The target is acylphosphatase from Oligoflexus: MGKVAKRYYFKGRVQGVGFRYHTHSIAAAFPVQGFVQNLPDGRVEMHAEGEEEVLAALVEAIQDRFTGYIHSYEVQDVTALQLKGFEIRR

The starting binder is a nanobody, numbered sequentially along its chain: QVQLQESGGGLVQPGGSLRLSCAASGTTLSIGTVGWYRQAPGKERELVASIIGKRLKKYAESVEGRFTISRDNVKNTLYLQMNSLKPEDTAMYYCRDGYSDSWGQGTQVTVSS

Modelled complex:
Amino acid sequence: MGKVAKRYYFKGRVQGVGFRYHTHSIAAAFPVQGFVQNLPDGRVEMHAEGEEEVLAALVEAIQDRFTGYIHSYEVQDVTALQLKGFEIRR
Amino acid sequence: QVQLQESGGGLVQPGGSLRLSCAASGTTLSIGTVGWYRQAPGKERELVASIIGKRLKKYAESVEGRFTISRDNVKNTLYLQMNSLKPEDTAMYYCRDGYSDSWGQGTQVTVSS
């Protein structure tokens, strides 16, 4: 399968713990594009574009780094934004 | 800049085996993407094998089933086990970390009868 775009919503102790910083650092070593940002409701949103199995590997790496902090997450298929790089948004 | 040192190349007969090593210094190998590339004379460098994240391994079609990539995070070293070698595997082999755009000196593999 080719490149896909997904939006992830992480729930748990995910704000105020360096989540966006470390997620950005992790994603920089994967062949993915996207962004990560805090949501007003306490969740962290991640938009990621790449091969589906690569996105799964990225999420696994994030979960391993934040063992005990992420309680759950939801995922949605979304339209690619054709972003360049992976960035932290507000 | 990460410093990568490839080793383990040599001259072998068709059907033989070699194990390449890539020792990293200056920083640890990326937990994201690491891989092996090769370049034969007059050809472009091509990806041979990579590890993406914790366990996702990808191989070039030409080496699938014959080559195995692995990493030892304690030794900060990437390996390429090359079995059933063929003359067309003759090339300079390089390792690469997903953060780095630089190439090392490589290690020569020559498969000839």

All structures and effects described here are model predictions, and none has been checked by experiment.

What does Y99H, in the binder's CDR3, do?

Prediction: The substitution is neutral, and the starting design is kept. Y99 rests against target A29, on a helix, and the smaller histidine ring does the same. This contact apparently does not need tyrosine.

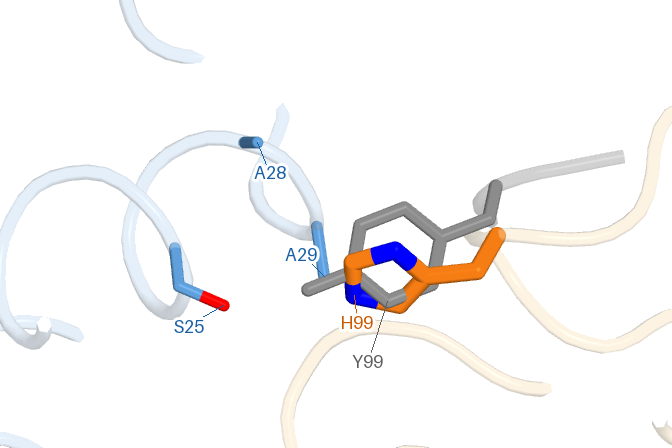
Y99H near target S25, A28 and A29, with the old side chain gray, the new one orange and target residues blue. Throughout, dashed lines are the polar contacts of just the one model drawn; only those that persist from model to model count as bonds in the text.

What about Y99W at the same position?

Prediction: The modelled interaction gets weaker, so Y99 stays. Tyrosine lies against target A29, but with tryptophan the model cannot place the binder reliably. The larger double ring may fit poorly beside the helix.

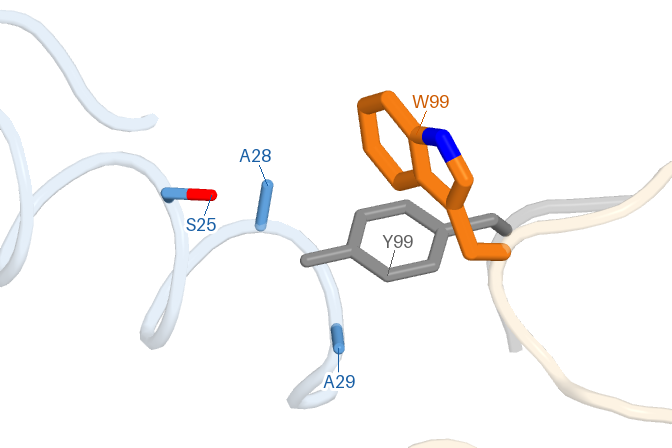
Y99W near target S25, A28 and A29.

How does L56M, in CDR2, fare?

Prediction: It is strongly deleterious and is dropped. L56 sits against E53, V54 and A57 on another target helix, while the mutant has no dependable binding pose. Methionine is also hydrophobic, so its longer, unbranched shape may be the problem.

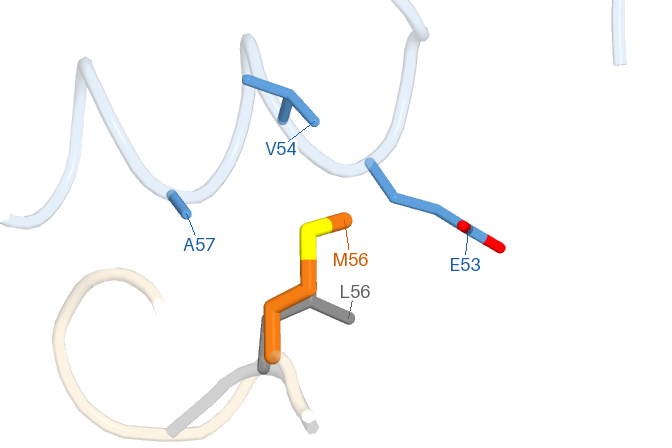
L56M with target E53, V54 and A57.

What happens with S30L/K54H, in CDR1 and CDR2?

Prediction: The mutant is far less likely to bind, by the model, and is set aside. Binder S30 only grazes target A29, whereas K54 leans on target E60 and forms a salt bridge with D64. The mutant's placement is uncertain. Shorter, mostly uncharged histidine would be a poor partner for those acids, though S30L could also contribute.

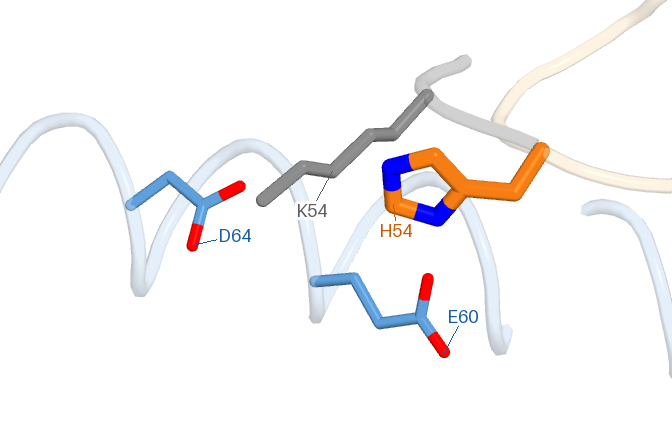
K54H with target E60 and D64.

What is the effect of S30T/G98K, in CDR1 and CDR3?

Prediction: Predicted affinity increases, making this the best design so far. Binder position 30 gives up its faint contact with target A29, while K98 lies against A29 where glycine made no lasting contact. Binder I52 also gains target P31, and Y99 gains S25 and I26. Lysine's long hydrocarbon stem may help seat the binder, but the two substitutions are not tested separately.

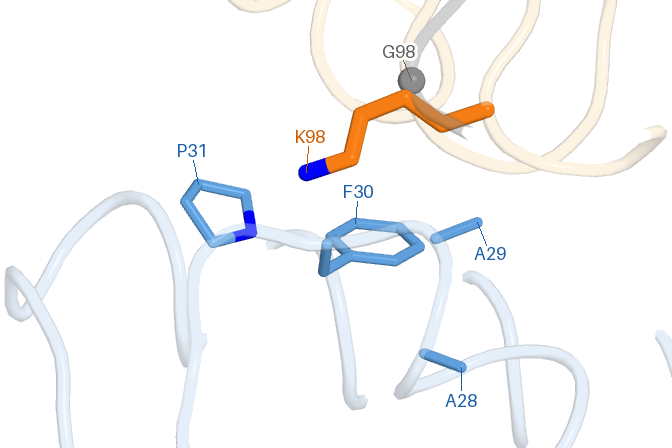
G98K beside target A28, A29, F30 and P31.

How does this design respond to G32K/G53H, in CDR1 and CDR2?

Prediction: The modelled interface deteriorates sharply, and both glycines stay. Binder G32 brushes target A29 and F30, and G53 brushes F30. With both replaced, no reliable pose emerges. Glycine permits close approach and unusual backbone angles, either of which could matter at these sites.

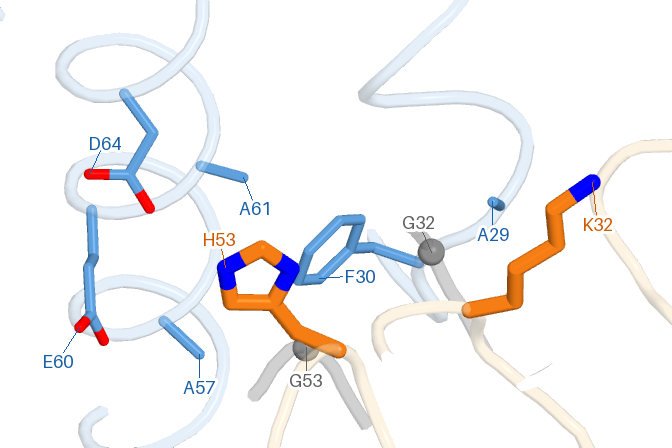
G32K/G53H with target residues including A29, F30, A57 and E60.

What does L56A do in CDR2?

Prediction: Predicted affinity decreases steeply, so leucine is retained. In the best design so far, L56 covers target E53 and V54. The alanine mutant cannot be placed with confidence, plausibly because a lone methyl group buries too little of that surface.

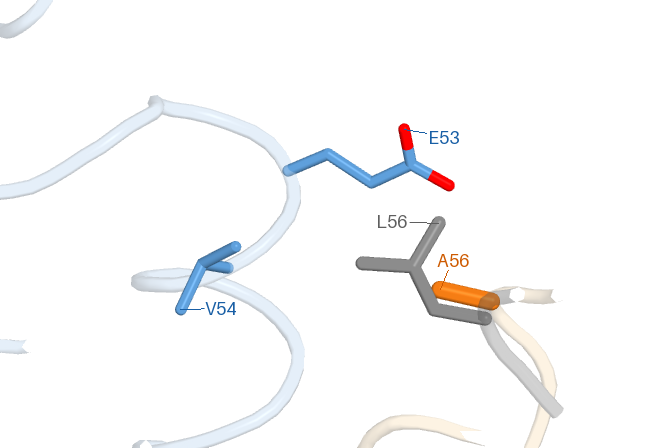
L56A with target E53 and V54.

And I52V, also in CDR2?

Prediction: The modelled interaction gets much weaker, and the mutant is discarded. I52 nestles against a hydrophobic patch formed by target F30, P31 and V54. Valine is only one carbon smaller, yet the pose becomes uncertain, suggesting that the patch needs isoleucine's full reach.

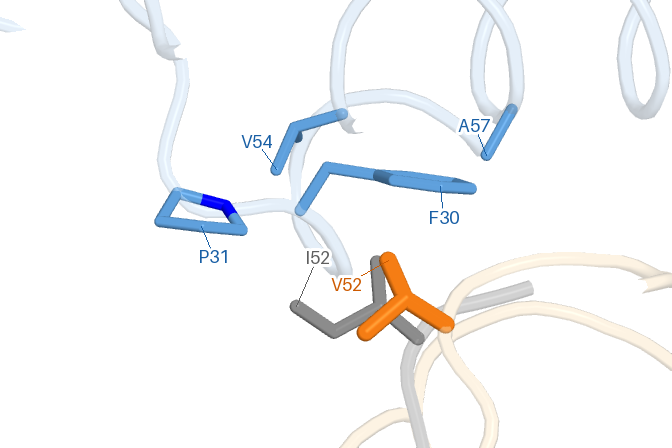
I52V with target F30, P31, V54 and A57.

What comes of R55Y/Y99H, in CDR2 and CDR3?

Prediction: The pair is strongly deleterious and is not kept. R55 forms a salt bridge with target E60, and Y99 lies along S25, I26 and A29; the mutant has no trustworthy pose. Y99H alone was neutral earlier, which casts suspicion on losing arginine's charge. However, Y99 has since gained contacts, so its replacement may now cost more.

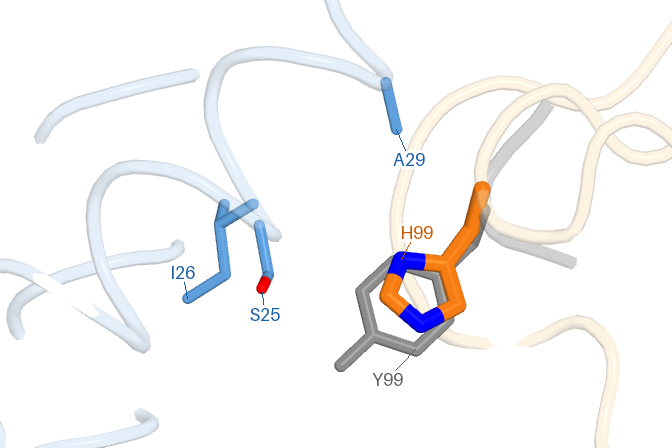
Y99H, overlaid on the earlier design's pose, with target S25, I26 and A29.

How does Y99L fare on its own?

Prediction: The effect is neutral, and tyrosine remains. Leucine keeps the contact with target A29 but loses those with S25 and I26. Neither an aromatic ring nor those additional contacts seems essential here.

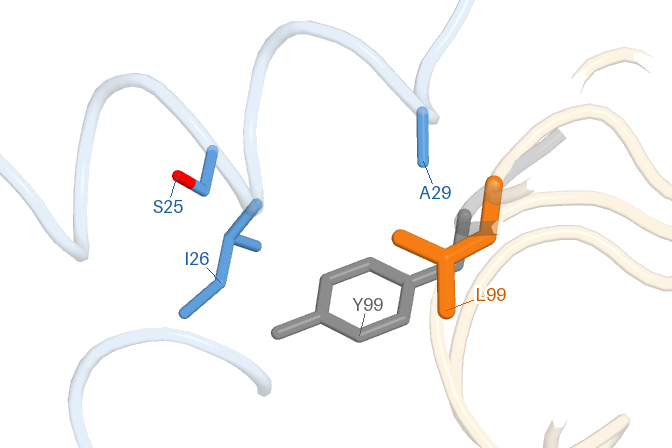
Y99L with target S25, I26 and A29.

What happens with G53L alone, in CDR2?

Prediction: The mutant is much less likely to bind, by the model, and is dropped. G53 makes only glancing contact with target F30, yet leucine leaves the binder without a convincing pose. As with the earlier pair containing G53H, added bulk may crowd the target or distort the loop.

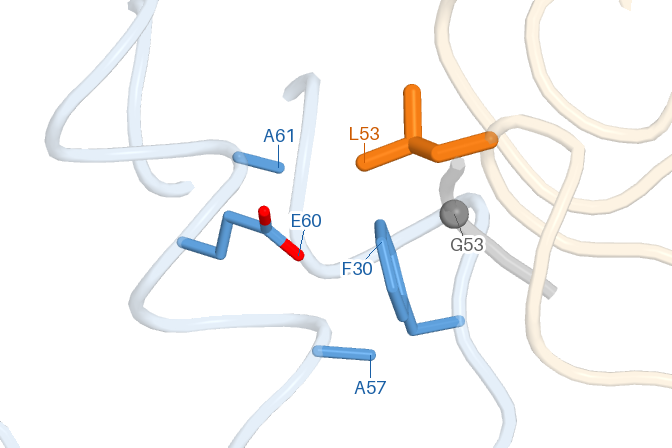
G53L, overlaid on the earlier design's pose, with target F30, A57, E60 and A61.

What is the effect of I52M/K98R, in CDR2 and CDR3?

Prediction: The modelled interface deteriorates, so neither substitution is carried forward. M52 still meets target P31 and V54 but loses F30. R98 keeps target A29 and adds P31, while binder Y99 loses I26. Poorer coverage of F30 may outweigh the new contact, although neither substitution is isolated.

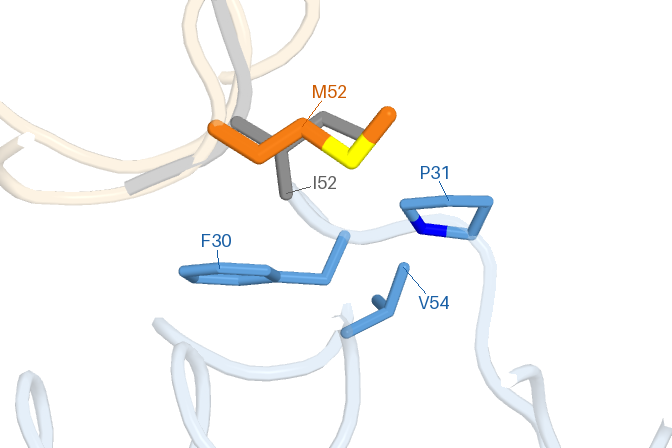
I52M with target F30, P31 and V54.

What does K58R, in CDR2, do?

Prediction: It is beneficial and gives the new best design so far. Both lysine and arginine form salt bridges with target E51, in a loop, and E53, on the adjoining helix. Since the partners are unchanged, the contacts alone do not explain the gain. Arginine's broad charged group may span the two acids more comfortably.

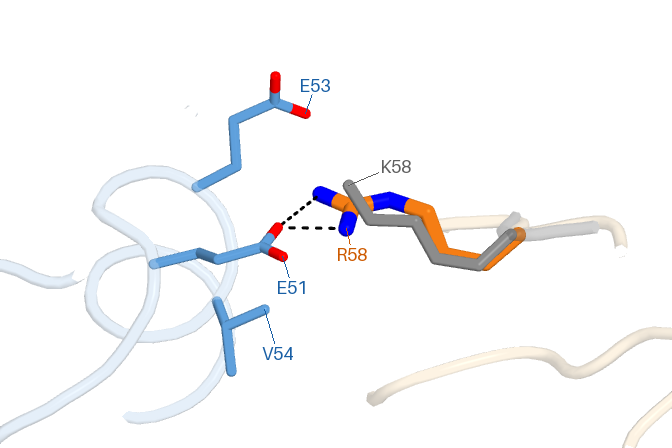
K58R with target E51, E53 and V54.

How about G32F/T33I, both in CDR1?

Prediction: Predicted affinity decreases greatly, and the pair is discarded. Binder G32 skims target A29 and F30, while T33 hydrogen-bonds to the backbone of A29 through both its backbone and its side chain. The model finds no reliable placement for the mutant. Isoleucine lacks threonine's hydroxyl and phenylalanine adds considerable bulk, so either could be responsible.

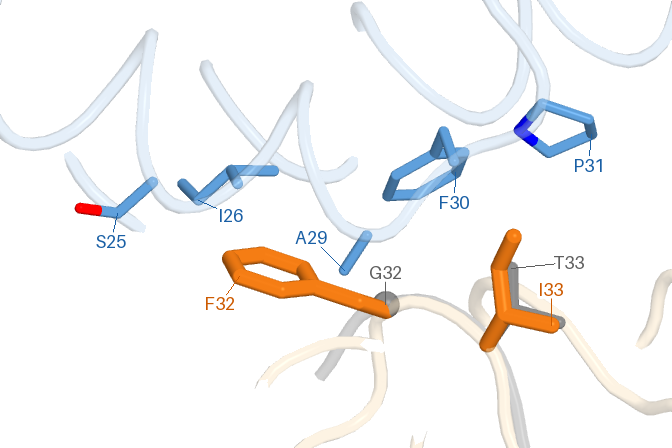
G32F/T33I, overlaid on the earlier design's pose, with target S25, I26, A29, F30 and P31.

What does L56V do in this background?

Prediction: The modelled interaction is about as strong as before, and leucine stays. Valine keeps the contact with target E53 but loses V54. Its compact, branched side chain may preserve enough of the fit, where alanine apparently did not.

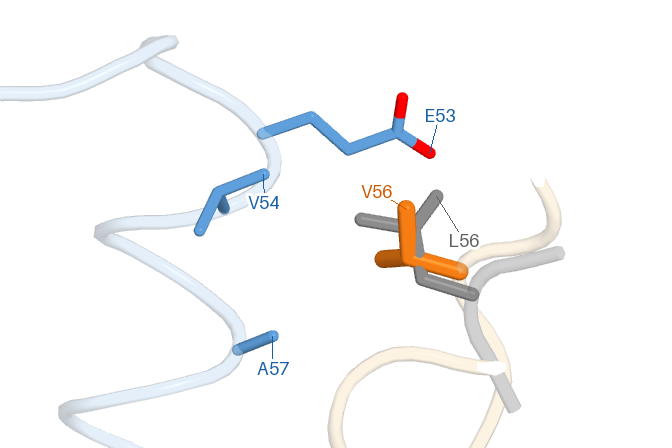
L56V with target E53, V54 and A57.

What about L56I?

Prediction: The modelled interaction gets stronger, and this mutant becomes the best design so far. Isoleucine touches target E53 and V54 just as leucine does, so the contacts do not account for the difference. It may combine valine's branching near the backbone with enough length to reach V54.

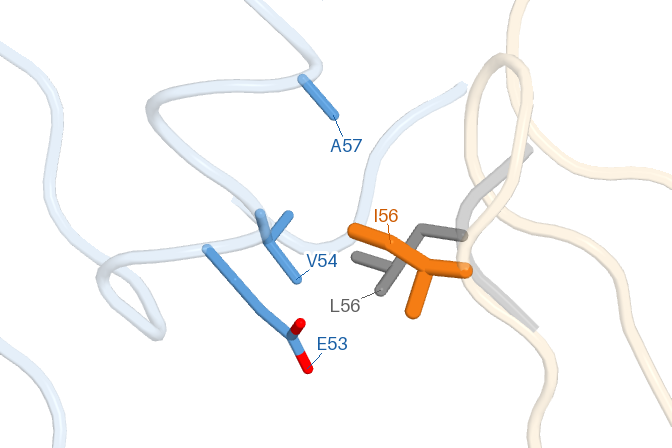
L56I with target E53, V54 and A57.

The best design overall carries S30T/L56I/K58R/G98K. It has a confidently modelled interface and is predicted to bind far better than the starting nanobody.

Its sequence is: QVQLQESGGGLVQPGGSLRLSCAASGTTLTIGTVGWYRQAPGKERELVASIIGKRIKRYAESVEGRFTISRDNVKNTLYLQMNSLKPEDTAMYYCRDKYSDSWGQGTQVTVSS

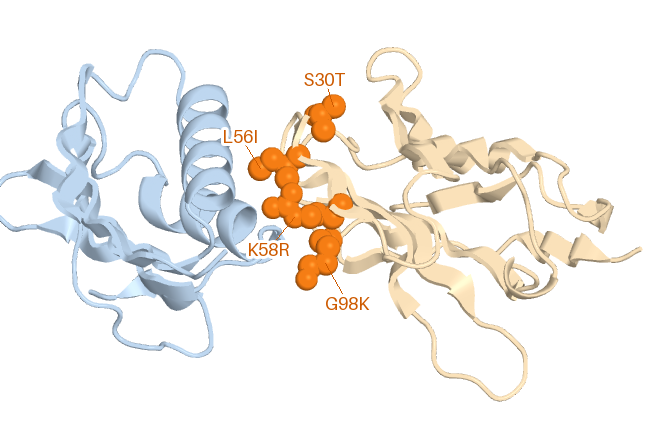
The final complex, with the target pale blue, the binder pale orange and side chains that differ from the start as orange spheres.

For this target, the predictions favor a closely fitted hydrophobic center with positive charges alongside it. Isoleucine is preferred at binder position 52, against target F30, P31 and V54, and at position 56, against E53 and V54. Shape matters: valine at 52, or alanine or methionine at 56, sharply lowers predicted affinity.

The target's acidic residues pair with basic side chains in CDR2. Binder R58 bridges E51 and E53 and is favored over lysine. In the final model, K54 bridges E60 and D64, and R55 bridges E60. Keeping both charges looks prudent, though each was replaced only alongside another substitution.

Around target A29, the predictions favor keeping binder T33 for its hydrogen bonds to the target backbone, along with K98, whose benefit is seen only together with T30. Position 99 is more forgiving, accepting histidine or leucine in place of tyrosine as single substitutions, though not tryptophan. Finally, they argue against adding bulk at binder G53 and, on evidence from paired substitutions only, at G32.